The starting design was a 63-residue minibinder, built from three strands followed by a helix, and its target was a phosphotransferase from Desulfovibrionaceae, or possibly a single domain of that protein. The design had no settled way of sitting on the target, so at the outset none of its residues could be assigned a dependable partner.

The target sequence: MNELEKKLAELNKRYAADLGGRVGSLEEFLAAYASKGCEDSLEKLYKGAHALAGSARTFGLPDVSVVAKELELAARDKKDAKYLYEKLMLLKNLITS

The starting binder sequence: MRIEIEREIENGSIVYNVTVYAKDSKGRLQELKLAIPADNPDQSDAEARASARQRAKRVVKLL

All the structures and effects described here came from computer modelling, and none was checked by experiment. Each step changed one or two binder residues and was compared with the reference, meaning the best design up to that point.

We began with serine 25 to lysine, in a loop of the binder, and predicted affinity decreased. The mutation replaced a small hydroxyl group with a long, positively charged side chain. The binder's position was uncertain with either residue, so there was no reliable contact to account for the decrease.

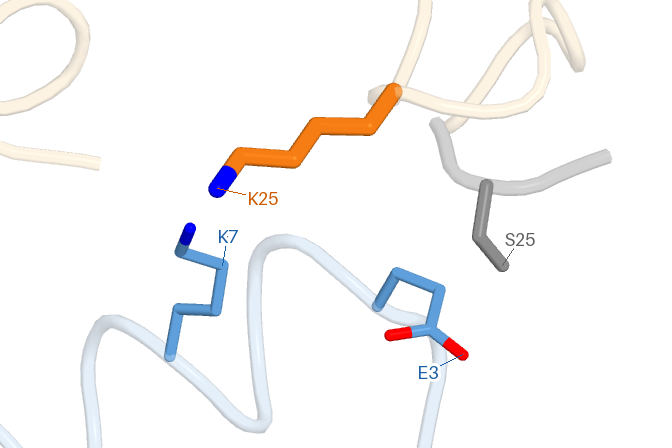
Serine 25 to lysine near the target's Glu3 and Lys7, with the old side chain in gray, the new one in orange and target residues in blue. Only one of the repeated predictions is pictured each time, with dashes for its possible hydrogen bonds; a bond that most other predictions lack is treated as absent in the text.

The next step, leucine 32 to lysine in the third strand, was predicted to bind worse than the reference. A hydrophobic side chain gave way to one whose charged tip is costly to remove from water. That cost may have mattered, but neither version docked convincingly enough to show it.

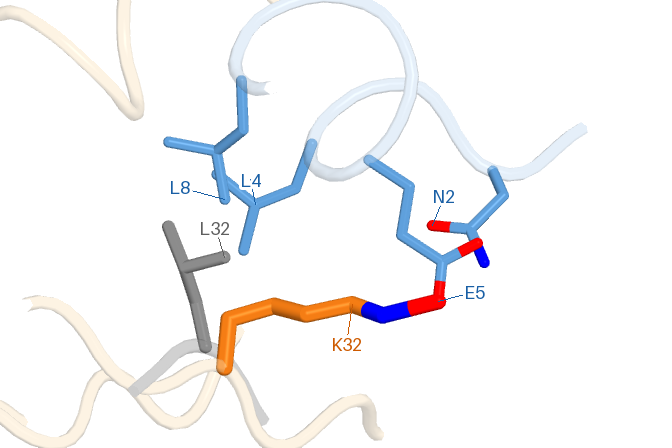
Leucine 32 to lysine, shown with the target's Asn2, Leu4, Glu5 and Leu8.

Serine 25 to histidine came together with isoleucine 36 to histidine, and the pair was predicted to diminish binding. One polar ring went into the loop and another into the third strand. The placement remained unresolved, and the effects of the two mutations could not be separated.

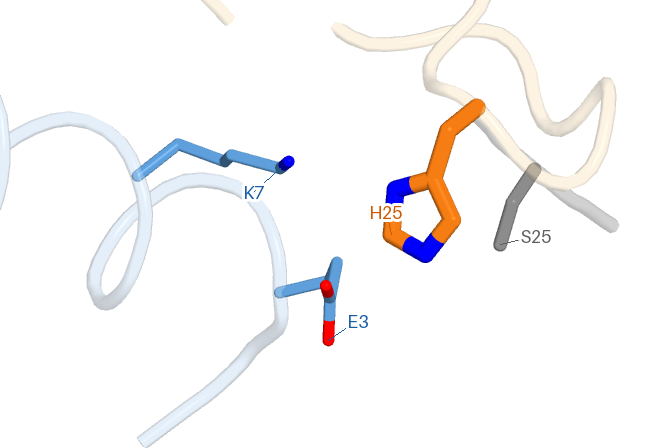
Serine 25 to histidine near the target's Glu3 and Lys7, with the earlier binder superimposed on the variant's pose.

With leucine 32 to tyrosine, predicted affinity fell. Tyrosine retained much of leucine's hydrophobic character, but in a larger, flatter shape ending in a hydroxyl group. The binder still had no defined seat on the target, so contacts offered no explanation.

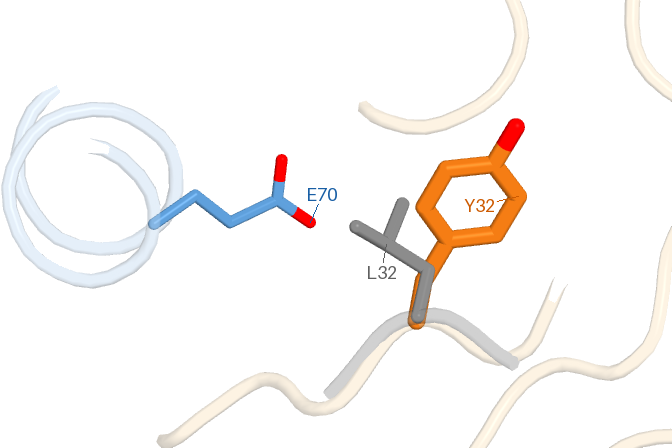
Leucine 32 to tyrosine beside the target's Glu70, with the earlier binder overlaid on the variant's pose.

At the C-terminus, leucine 62 to valine and leucine 63 to glutamate gave what was expected to be a weaker binder. The first shortened a side chain at the end of the helix, and the second made the terminal side chain acidic. Both reduced the hydrophobic surface there, although with the docking still unclear, neither could be tied to a lost interaction.

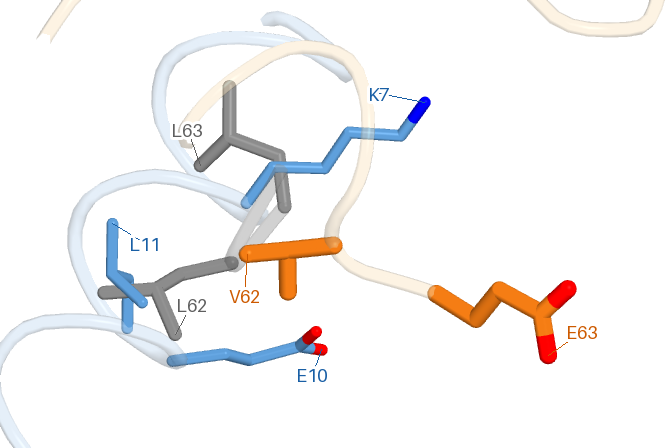
Leucine 62 to valine and leucine 63 to glutamate near the target's Lys7, Glu10 and Leu11, with the earlier binder aligned to the variant's pose.

Glutamate 31 to isoleucine, in the third strand, lowered predicted affinity. This mutation removed a charge and introduced a branched residue that generally suits strands. No trustworthy arrangement of the two proteins emerged, and the reason for the loss stayed open. The starting design was still the reference.

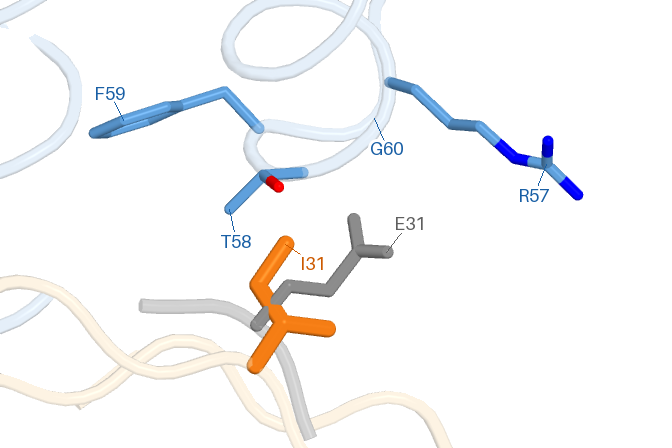
Glutamate 31 to isoleucine with the target's Arg57, Thr58, Phe59 and Gly60, the earlier binder being overlaid on the variant's pose.

Then came serine 13 to phenylalanine, in the second strand, and predicted affinity increased sharply. The binder now adopted a well-defined position, with its Phe13 resting against the target's Lys69. Although lysine is charged at its tip, its stem is a hydrocarbon chain that can lie along an aromatic ring. That contact may have helped one docking arrangement prevail. The variant became the reference.

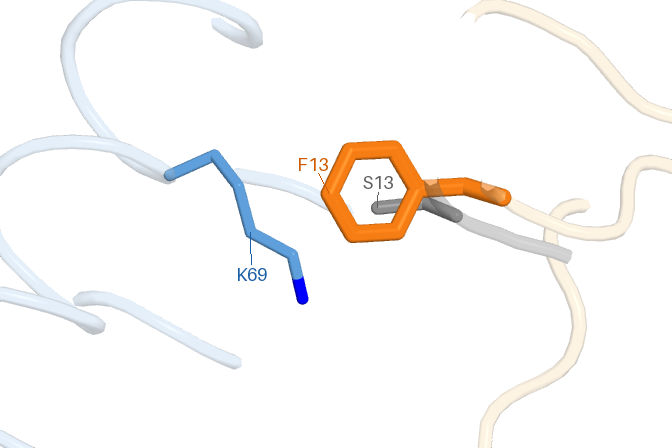
Serine 13 to phenylalanine, shown with the target's Lys69.

Alanine 48 to serine and leucine 62 to glutamine, both in the binder's helix, were together predicted to boost binding. Position 48 had no consistent contact with the target before or after. At position 62, glutamine leaned against the target's Leu11 as leucine had, presumably using its methylene groups while its amide could remain in water.

Elsewhere, the binder's Ile36 came into contact with the target's Thr58, while the binder's Asp39 lost a hydrogen bond to the target's His50. This suggested a small resettling of the interface, but the gain could not be assigned to either mutation alone. Both were carried forward.

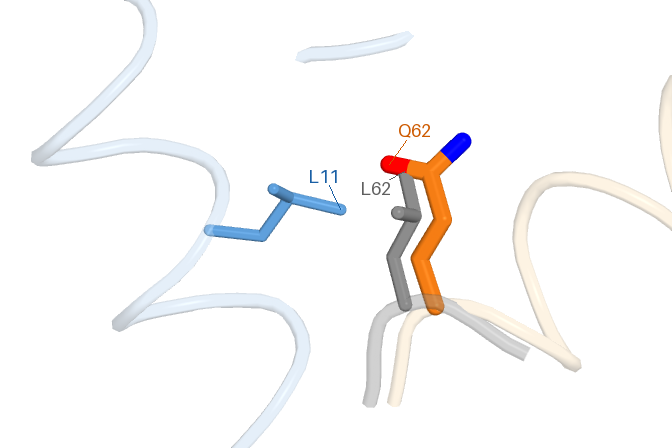
Leucine 62 to glutamine next to the target's Leu11.

On this new reference, phenylalanine 13 to isoleucine was predicted to bind much worse. Isoleucine did not maintain the ring's contact with the target's Lys69 or find another steady partner. Farther away, the binder's Ile36 also lost touch with the target's Thr58, so the disturbance appeared to extend beyond the mutated position.

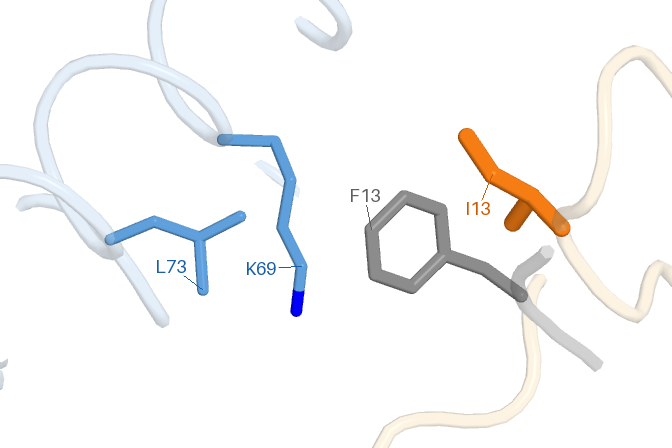
Phenylalanine 13 to isoleucine, shown with the target's Lys69 and Leu73.

Taking the same position back, phenylalanine 13 to serine, left predicted affinity essentially unchanged. Serine also gave up the contact with the target's Lys69, so losing that contact could not by itself explain the isoleucine result. Apparently the design, now carrying Ser48 and Gln62, no longer depended on the ring. Isoleucine's branched shape may have shifted the binder in a way serine did not, but the contacts did not settle this. The reference kept Phe13.

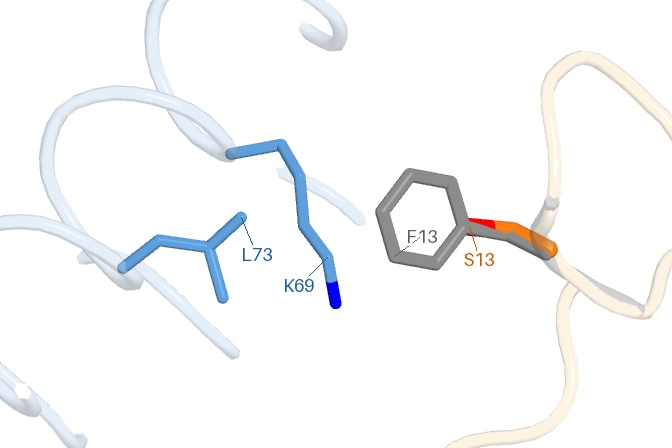
Phenylalanine 13 to serine, shown with the target's Lys69 and Leu73.

Leucine 32 to tyrosine was then tried on the current reference, and predicted affinity fell steeply. Here the binder's Leu32 had been nestled against Leu4, Glu5 and Leu8 in the target's N-terminal helix. With tyrosine, the whole binder lost its defined placement. A reasonable inference was that this patch suited a compact aliphatic side chain and accommodated a broad, hydroxyl-bearing ring poorly. That reading also agreed with the earlier predicted losses for lysine and tyrosine at this position.

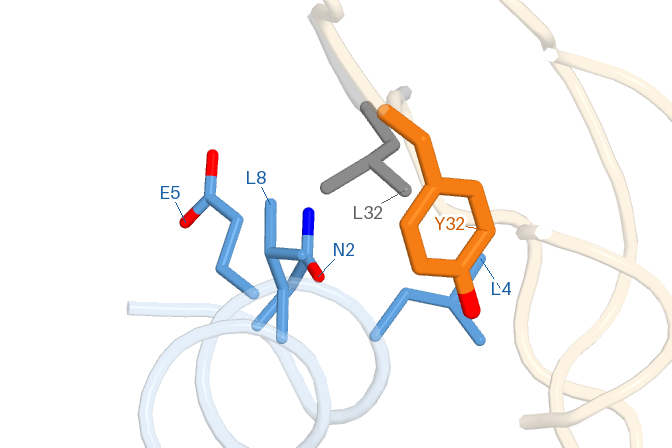
Leucine 32 to tyrosine among the target's Asn2, Leu4, Glu5 and Leu8, with the variant superimposed on the reference pose.

Alanine 35 to proline, farther along the third strand, produced what was expected to be a stronger binder. Alanine had touched the target's Arg57 and made a backbone hydrogen bond to Thr58. Proline preserved both interactions and added close contact with Thr58.

Proline often disrupts strands because it has no backbone amide hydrogen to donate, but its carbonyl can still accept a hydrogen bond. Here its ring probably supplied extra nonpolar surface and may have stiffened the backbone in a useful shape. Pro35 joined the reference.

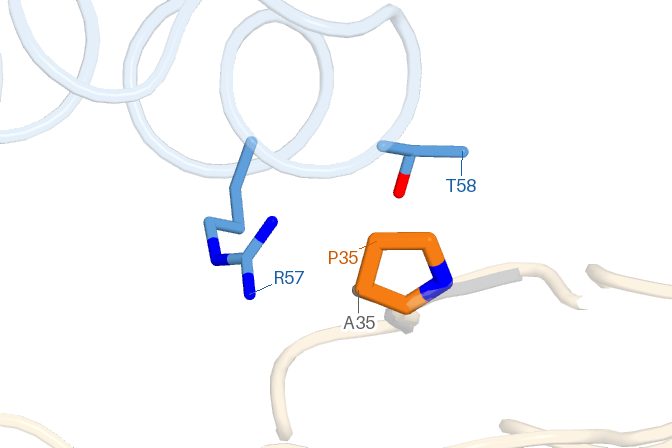
Alanine 35 to proline, shown with the target's Arg57 and Thr58.

The following step combined alanine 22 to glutamine with valine 59 to proline, and was predicted to diminish binding greatly. The binder's Ala22, in the second strand, had only grazed the target's Leu4, while its Val59, in the helix, had lain against the target's Phe59. After the mutations, the binder could no longer be placed reliably.

A proline within a helix interrupts the backbone hydrogen bonds, which made it a plausible cause. The longer glutamine could also have crowded the target's Leu4, however, and neither mutation was examined alone.

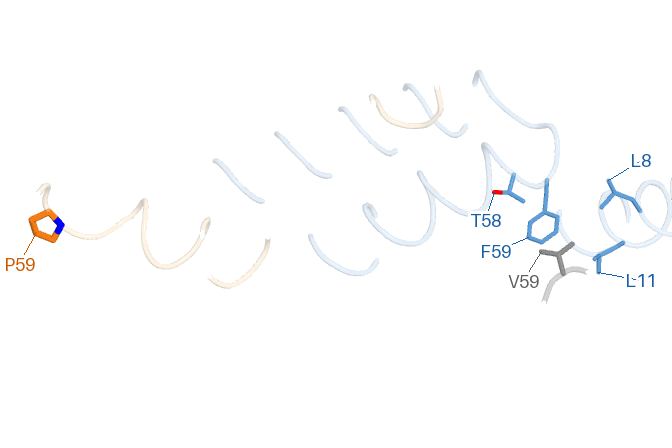
Valine 59 to proline near the target's Leu8, Leu11, Thr58 and Phe59, with the variant overlaid on the reference pose.

Predicted affinity decreased when phenylalanine 13 to tyrosine was paired with proline 37 to glutamate. Tyrosine kept the contact with the target's Lys69 and also reached Val66. In the third strand, Pro37 had fitted against the target's Gly54 and Arg57; glutamate stayed against Arg57 and formed a salt bridge with it, but left Gly54. The binder's Val15 also met Arg57, while its Ile36 parted from the target's Thr58.

The new interactions therefore did not add up to a better prediction. Glycine leaves an open spot on a helix that a proline ring can cover, and an exposed salt bridge may have been a poor exchange for that fit. Because position 13 changed too, this remained a hypothesis.

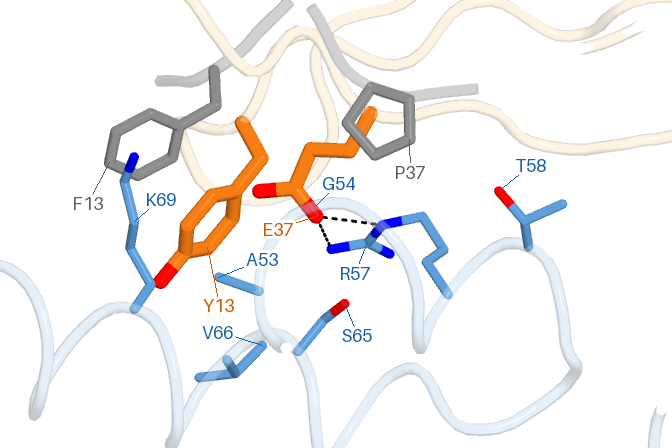
Phenylalanine 13 to tyrosine and proline 37 to glutamate, with target residues including Gly54, Arg57, Thr58, Val66 and Lys69.

With alanine 38 to glutamine, in the loop after the third strand, predicted affinity rose. Alanine had made no lasting contact with the target, and glutamine only brushed its His50. Next door, however, the binder's Asp39 regained its hydrogen bond to His50. The benefit may thus have been indirect, with glutamine favoring a loop shape that presented its neighbor well. The reference took on Gln38.

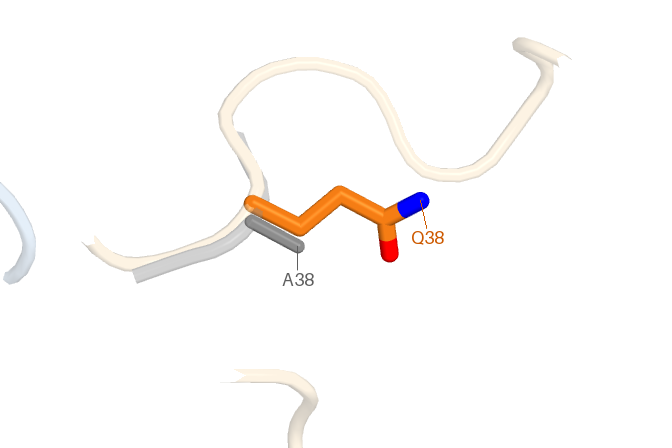
Alanine 38 to glutamine, with no target residue close enough to be drawn.

Aspartate 39 to asparagine was predicted to bind about as well as the reference. The amide kept the same backbone and side-chain hydrogen bonding to the target's His50, though the binder's Pro35 lost its packing against the target's Thr58. Hydrogen-bonding ability seemed to matter more than negative charge at this position. Asp39 was retained.

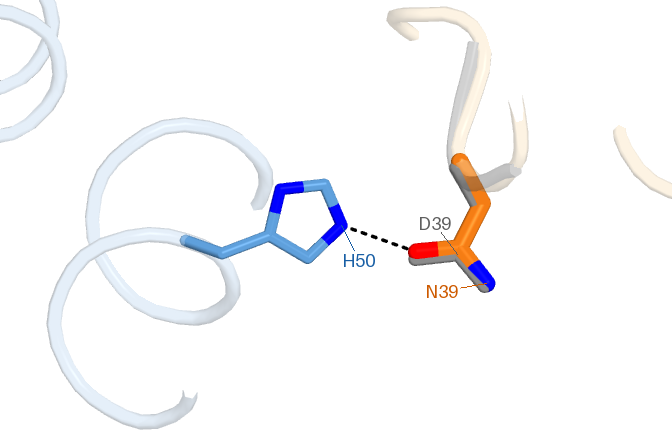
Aspartate 39 to asparagine, shown with the target's His50.

The best design overall was therefore the one carrying Phe13, Pro35, Gln38, Ser48 and Gln62. It was predicted to bind far better than the starting design, and its modelled interface was well defined.

Its sequence: MRIEIEREIENGFIVYNVTVYAKDSKGRLQELKLPIPQDNPDQSDAESRASARQRAKRVVKQL

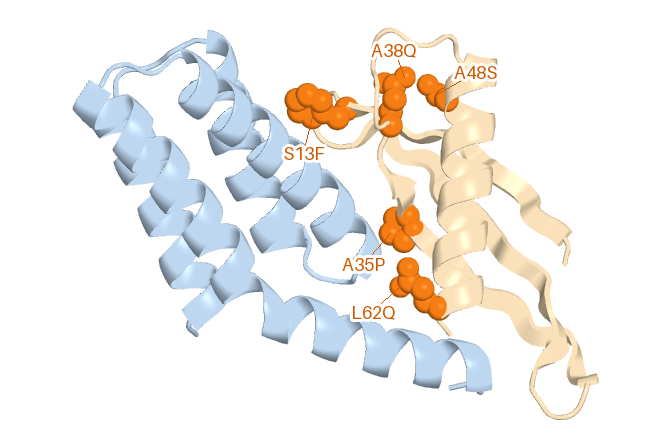
The whole final complex, with the target in pale blue, the binder in pale orange and the side chains that differ from the start as orange spheres.

So what did this target want from a binder? Along its N-terminal helix, the predictions favored aliphatic side chains: the binder's Leu32 against Leu4, Glu5 and Leu8, its Leu34 against Leu8, and its Leu63 against Lys7, Leu8 and Leu11. The binder's Val59 extended this hydrophobic surface to the target's Phe59. At the rim, the binder's Ser25 hydrogen-bonded to the target's Glu3, and its Gln30 and the backbone of its Glu31 did so to Asn2. The binder's Asp24 lay near the like-charged Glu3, a possible liability that was never tested.

Around the target's Gly54, Arg57 and Thr58, the favored design used compact rings, Pro35 and Pro37, with a backbone hydrogen bond from position 35 to Thr58 and a salt bridge from the binder's Glu10 to Arg57. For the target's His50, the predictions accepted either aspartate or asparagine at binder position 39, and preferred glutamine to alanine just before it. Phenylalanine at position 13, against the target's Lys69, helped establish the pose, although serine later served about equally well.

The predictions argued against isoleucine at binder position 13 and against tyrosine or lysine at 32. They also disfavored, but only as pairs, a helix proline at 59 with glutamine at 22, and glutamate at 37 with tyrosine at 13. Above all, they favored keeping the binder's third strand closely fitted to the target, with aliphatic side chains on the hydrophobic patch and polar groups at its edges.